Minibinder mutations against a SEFIR domain-containing protein from Bacillales

Target sequence: MSQRNPKVFVSYSWDNIEHQQWVVDLTNGLRRKGIDATMDLFQTQQKTVNLNRMMIENIKQSDYVVVVLTEEYAKKADNFQGGVGFETLLTIPDIKNNLSKLIFIMRHNGDYTKVFPFHVRDIYAIDFSNDNQFESKLEELIYKIYDVPLYEVDPIGIMPDLKPWDK

Starting binder, 63 residues: MPLPERVKEKVDRVLTPEEREIFYDEWDRFYEKVKDYDPDSDEFRQDYTLAIFRVLYLLQQLQ

Computed backbone of the complex, before any changes:
Amino acid sequence: MSQRNPKVFVSYSWDNIEHQQWVVDLTNGLRRKGIDATMDLFQTQQKTVNLNRMMIENIKQSDYVVVVLTEEYAKKADNFQGGVGFETLLTIPDIKNNLSKLIFIMRHNGDYTKVFPFHVRDIYAIDFSNDNQFESKLEELIYKIYDVPLYEVDPIGIMPDLKPWDK
Amino acid sequence: MPLPERVKEKVDRVLTPEEREIFYDEWDRFYEKVKDYDPDSDEFRQDYTLAIFRVLYLLQQLQ
């Protein structure tokens, strides 16, 4: 019984040439580990790109969409003029049953609240901001795509017979 | 800037009460933060996008 390669769309903004190359490196890193990872090299450079719409369109065609959050991603996601920005809000109900396909990762310059302000214990995006940790963070992402936990968890042990200490 | 009626109608029809609470709470947080912003500014766009992703993430945690 064989399993097909996981299909992943990498959603990113064109911040600069260094970031685009970094996304290429991420995408190729995933591909080297058996993941059918793709990215859009042409549309993300366009003046009128709608990153949220592109992400949502690809959620149907992929097993996962990896969203690379940067300060520029947030700025380029929608053009909120008149009613145009509300089109993304209309899609939220359409994708609510596919939300398990979204994986958030972030690249920031020391202030993650500008890209993904998740402060609550249950909220997590994989932090790729330190390039010295790229390989370990890539491994964490790969484990998540394959739905493999990073660590085994021991069963709950037997409650000990705790007694007060002797004086 | 109030939430358009077409968005409210779809949200109320499709989302469960718990999902609607998340959506409206995050929209209200967003609106209170950006009400004095220029809607064409980078700051407005950034906060709008972050609010959308916050909604998506919180809805994901319900599942």

The site is mostly helical. Binder helix 3 lies across hydrophobic target residues, including M55, L69, Y73, L102 and F104, and starts beside the target's polar K75 and D78. Binder helices 1 and 2 cover the target stretch from F86 to K96. Every structure and binding outcome here comes from computation, with no experimental measurement behind it. Each candidate is made from, and compared with, the best design so far, called the working design. Mutations are always in the binder.

1. Introducing F53M into helix 3 leaves predicted affinity about the same. F53 sits among target M55, V67, L69, Y73 and F104, while methionine reaches only M55 and F104. A flexible hydrophobic side chain apparently suffices, but it is not adopted.

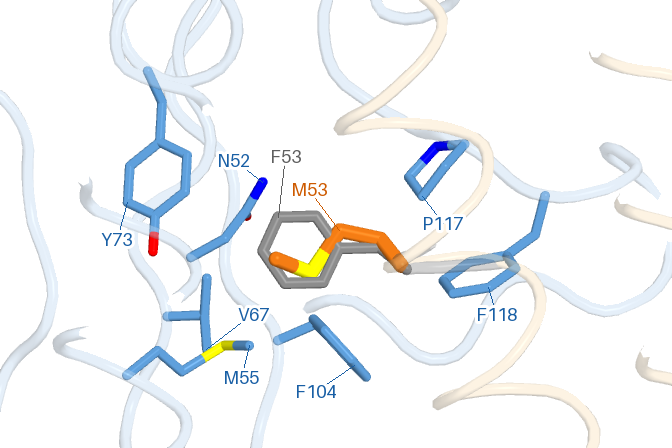
F53M near target M55, V67, Y73 and F104, with the old side chain gray, the new one orange and target residues blue. Throughout, dashed lines are the polar contacts of just the one model drawn; the text follows the consensus of the predictions, so the two can differ.

2. What R45K and Y48G, both in helix 3, do to predicted binding is weaken it. No reliable pose emerges. R45 only grazes the target, whereas Y48 rests on target D78, F80, G85 and L89 and hydrogen-bonds to the G85 backbone. Glycine removes that side chain and tends to loosen helices, making it the likelier cause.

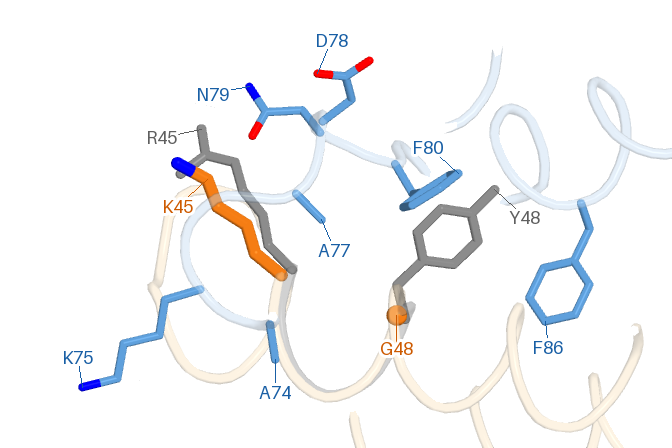
Y48G and R45K with target K75, D78, F80 and F86.

3. For R45F alone, predicted affinity is flagged as sharply down. The complex cannot be modelled with confidence. The arginine skirts target K75, D78 and N79, a polar edge that probably suits an aromatic ring poorly.

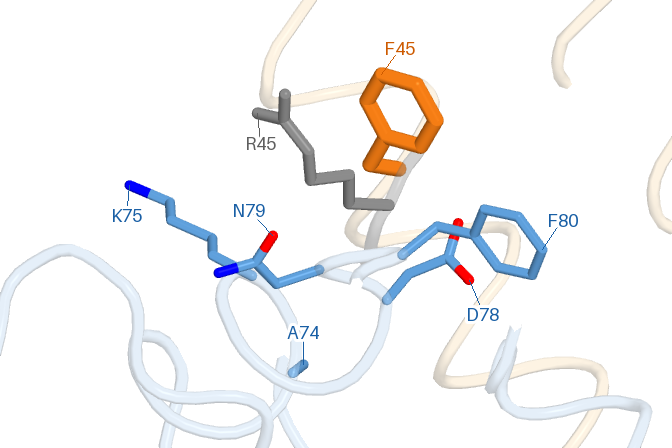
R45F with target K75, D78, N79 and F80.

4. Introducing V7S in helix 1 and F53N in helix 3 greatly lowers predicted affinity. V7 leans on target L89 and L90, and F53 fills the hydrophobic pocket. Both become small and polar, so either could explain why no dependable pose is found.

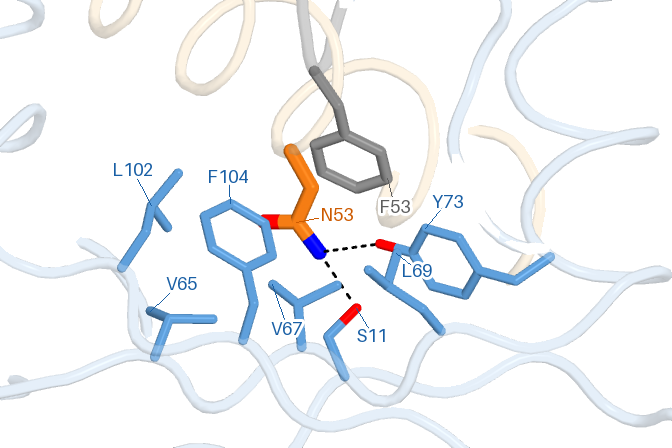
F53N with target V67, L69, Y73 and F104.

5. What V11T in helix 1 and F23L in helix 2 do to modelled binding is weaken it severely. The binder's placement becomes uncertain. V11 only brushes target P93, and F23 contacts target L89. Added polarity or altered packing between the helices might be responsible.

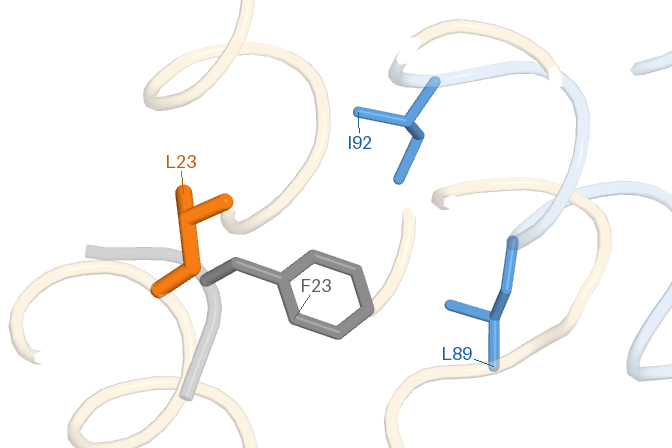
F23L, overlaid on the earlier pose, with target L89 and I92.

6. For V14I in helix 1 and R45T in helix 3, predicted affinity is roughly flat. I14 keeps the valine's contacts with target P93 and K96, and T45 settles against target K75 and D78. A small polar residue seems acceptable at 45. The working design is unchanged.

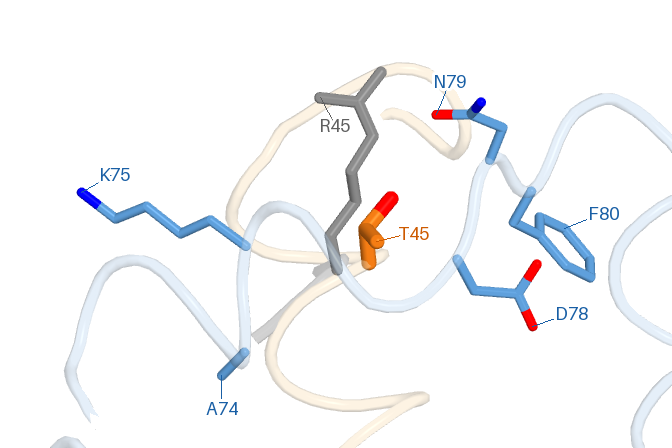
R45T with target K75, D78 and F80.

7. Introducing D40A, in the loop before helix 3, roughly preserves predicted affinity. Alanine rests on target Q81, which the aspartate hardly reaches. Binder Y48 gains a hydrogen bond to target D78, but some helix 3 packing is lost, perhaps offsetting it. The mutation is not kept.

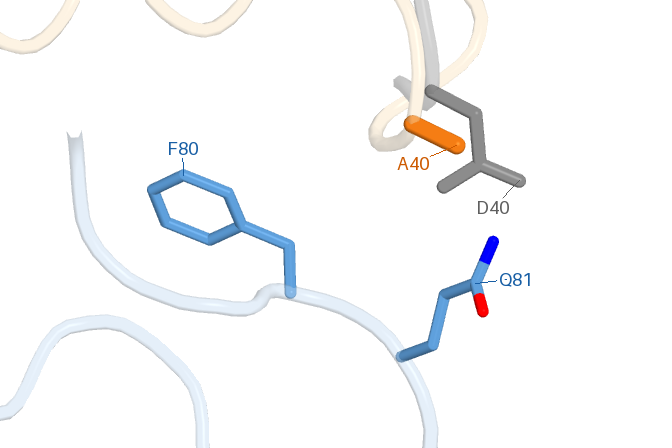
D40A with target F80 and Q81.

8. What R6K in helix 1 and F23Y in helix 2 do to predicted binding is weaken it. No trustworthy pose results. Lysine may not reproduce the R6 salt bridge to target E87, or the tyrosine hydroxyl may sit badly near target L89.

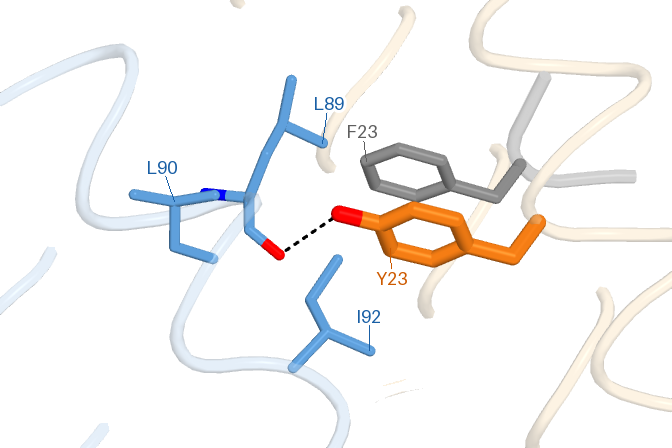
F23Y with target L89, L90 and I92.

9. For E19W in helix 2 and Q46W in helix 3, predicted affinity is far down. E19 forms a salt bridge with target K96, and Q46 hydrogen-bonds to the backbone of target K114. The model finds no convincing pose, plausibly because bulky rings replace both polar contacts.

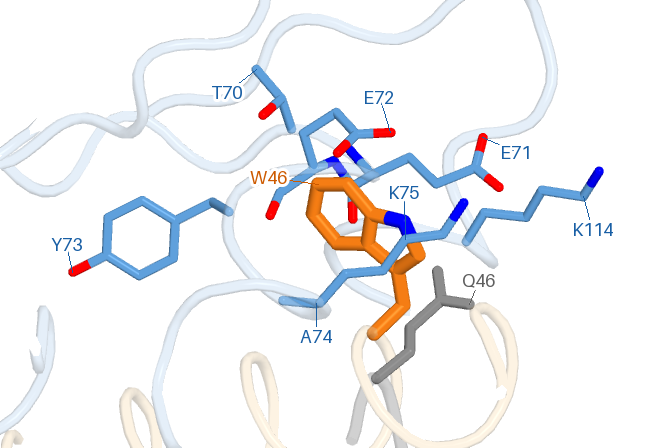
Q46W, overlaid on the earlier pose, with target E71, A74, K75 and K114.

10. Introducing R45K and F53Y into helix 3 raises predicted affinity. Y53 retains most of the phenylalanine's packing and adds hydrogen bonds to target N52 and Y73, suggesting that the pocket has polar partners for a hydroxyl. K45 now lies against target K75. Neither mutation is tested alone, and both enter the working design.

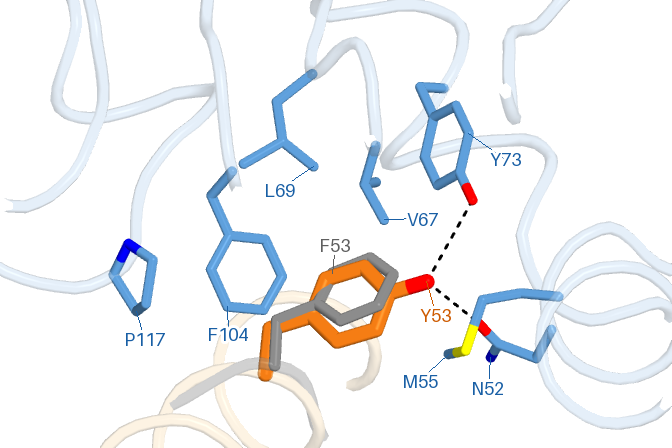
F53Y with target N52, M55, L69, Y73 and F104.

11. What R6F in helix 1 and Y57A in helix 3 do to predicted binding is leave it about as is. Position 6 trades its salt bridge with target E87 for packing on F86 and L90. Position 57 gives up target F118 and Y124 and touches I123. The effects may cancel, or both may be small. Neither is kept.

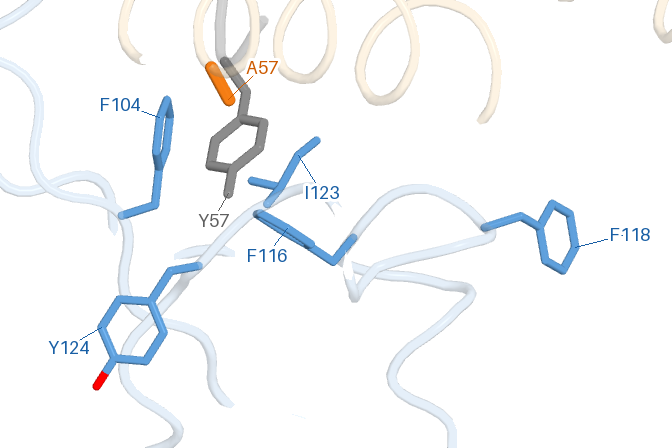
Y57A with target F118, I123 and Y124.

12. For L56I and L58A in helix 3, predicted affinity is down. Position 56 exchanges target I92 for F104, alanine loses the leucine's contact with target F118, and binder Y53 loses its hydrogen bond to target Y73. Isoleucine's different branching or alanine's small size could loosen the fit.

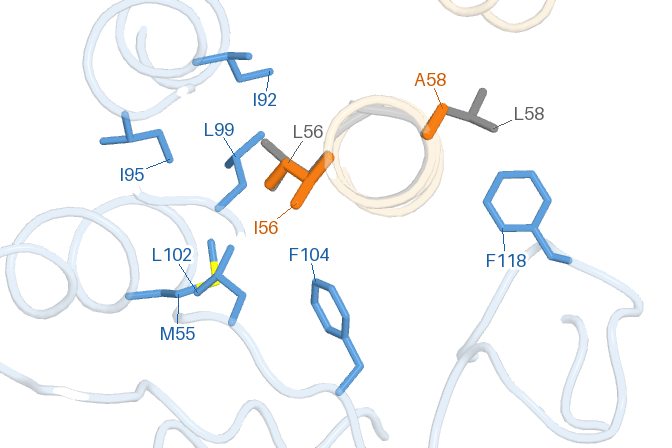
L56I and L58A with target I92, L99, L102, F104 and F118.

13. Introducing W27K in helix 2 and Y48R in helix 3 raises predicted affinity. R48 gives up the tyrosine's hydrogen bond to the target G85 backbone but forms a salt bridge with D78, still lying against F80. K27 keeps target F86 and loses L89. The pose shifts, bringing binder V7 and F23 onto target E87. Charge pairing and the new seating may both help, and both mutations join the working design.

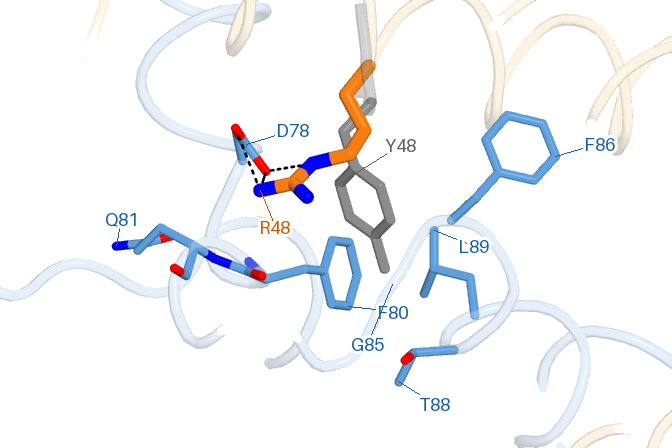
Y48R with target D78, F80, G85 and F86.

14. What A51F in helix 3 does to predicted binding is weaken it. Alanine fits against target F86, whereas phenylalanine makes no lasting target contact. Binder K27 and F30 also lose F86, which suggests that the larger ring disrupts a snug fit.

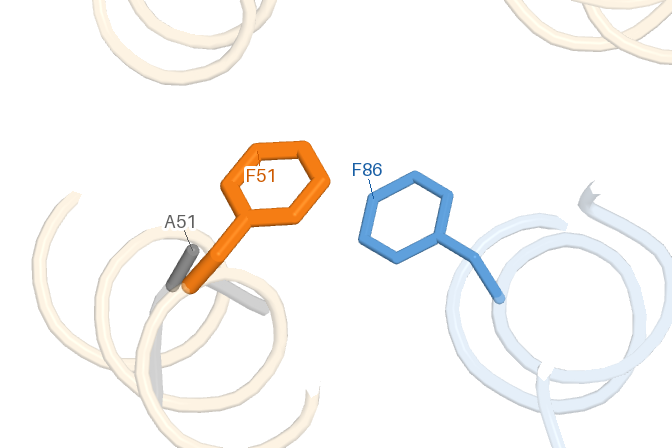
A51F with target F86.

15. For D42Y and K45Y in helix 3, predicted affinity is steeply down. Both tyrosines reach target F80, but the D42 salt bridge to target K75 disappears, as do the K45 contacts with K75 and D78. Binder Q46 and T49 lose hydrogen bonds to the target backbone. Aromatic packing seems a poor substitute for this polar network.

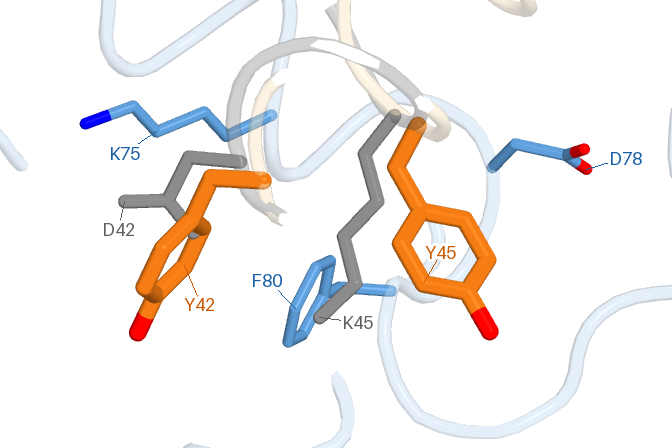
K45Y and D42Y with target K75, D78 and F80.

16. Introducing K27R in helix 2 and L59E in helix 3 greatly lowers predicted affinity. The pose can no longer be assigned reliably. K27R conserves the charge beside target F86, while L59E puts an acid where leucine meets target L99, making it the more likely cause.

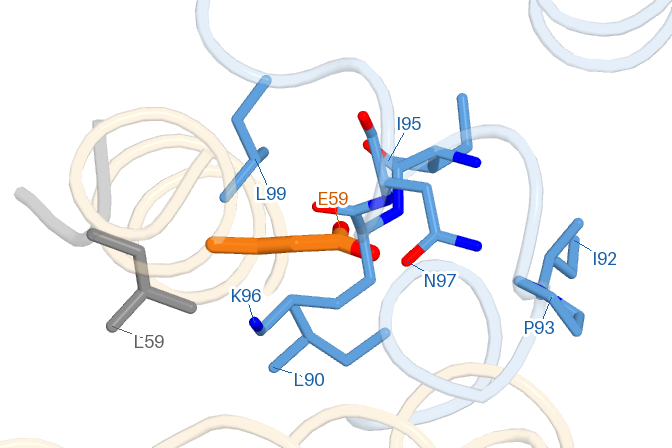
L59E, overlaid on the earlier pose, with target I95, K96 and L99.

17. What R48K and L56Y in helix 3 do to predicted binding is weaken it. K48 keeps the salt bridge to target D78 but leaves F80. Y56 hydrogen-bonds to the target L89 backbone and packs against L89 and I92 in place of L90 and I95. Binder T49 also loses its hydrogen bond to the D78 backbone, so the new bond may come at the cost of the wider fit.

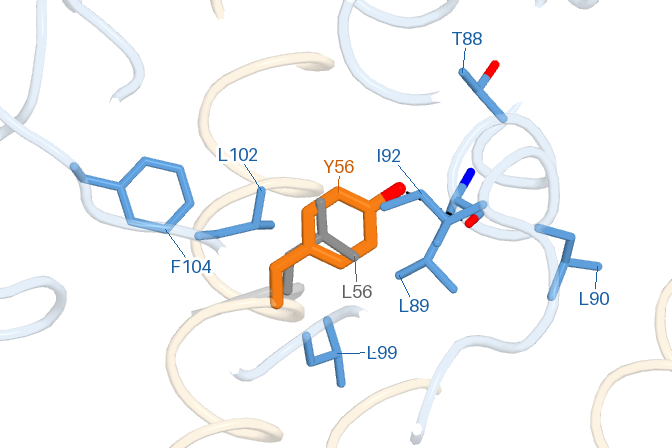
L56Y with target L89, L90, L99 and L102.

18. For F23M in helix 2, predicted affinity is sharply up. Methionine touches the same target residues as phenylalanine, F86, E87 and L90, so its own contacts do not explain the gain. Binder V7, V11 and V14 newly reach target V84, E87 and T91 respectively, although helix 3 sheds a little packing. The flexible side chain may let helix 1 settle closer. This becomes the working design.

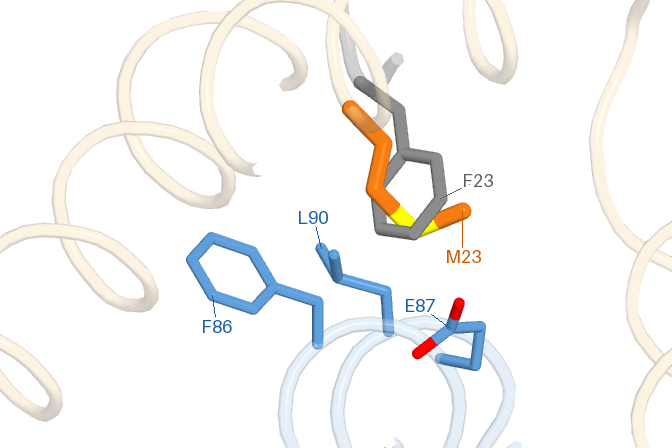
F23M with target F86, E87 and L90.

19. Introducing K45W into helix 3 greatly lowers predicted affinity. Tryptophan keeps target D78 but loses K75. Binder Q46 loses its hydrogen bond to the target E71 backbone, and binder R48 rearranges around target F80. As with phenylalanine and tyrosine, a ring here appears to disturb the polar edge.

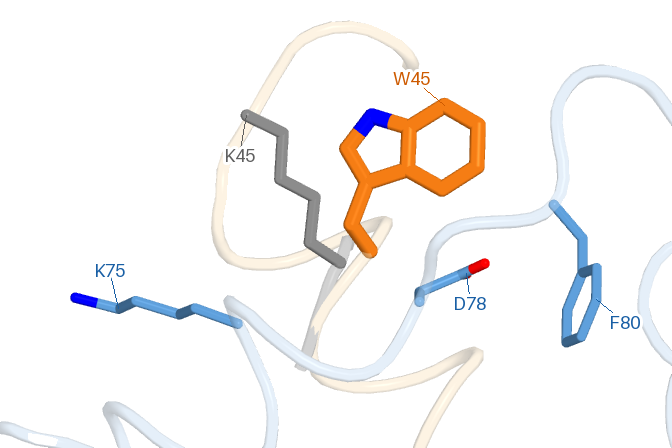
K45W with target K75, D78 and F80.

The best design overall is candidate 18, which carries F23M, W27K, R45K, Y48R and F53Y. It has a confidently modelled interface and is predicted to bind far better than the start.

Final binder: MPLPERVKEKVDRVLTPEEREIMYDEKDRFYEKVKDYDPDSDEFKQDRTLAIYRVLYLLQQLQ

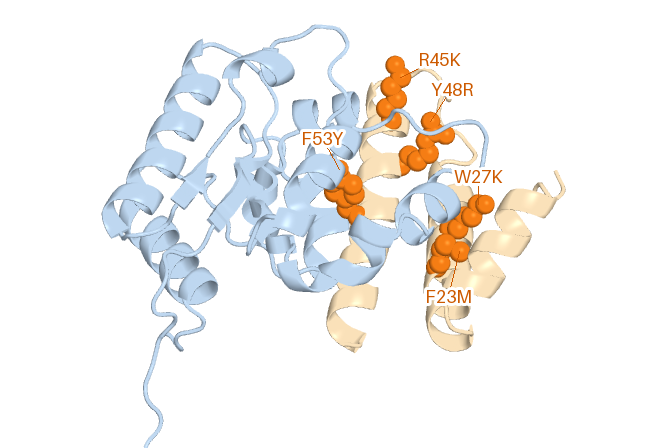
The final complex, with the target pale blue, the binder pale orange and side chains that differ from the start as orange spheres.

The predictions favor a binder whose helix 3 carries a hydrophobic anchor and a polar first few turns. Position 53 suits a large, mostly hydrophobic side chain among target M55, L69, Y73 and F104, and tyrosine adds a hydrogen bond to target N52. Leucine at 56, against target L90, L99 and L102, is not bettered. At the polar end, the favored design pairs binder D42 with target K75 and binder R48 with target D78, with lysine at 45, where threonine also appears tolerated.

Around target F86 and E87, the predictions favor a small alanine at 51 and, in the shifted pose, methionine at 23. Binder K27 forms a salt bridge with target E87 in the final model, as binder E19 does with target K96.

The clearest things to avoid are aromatic rings at 45 and phenylalanine at 51. Evidence from paired mutations, which is less certain, also argues against small polar residues at 7 and 53, glycine at 48, an acid at 59, and aromatic replacements for the polar contacts at 19, 42 and 46.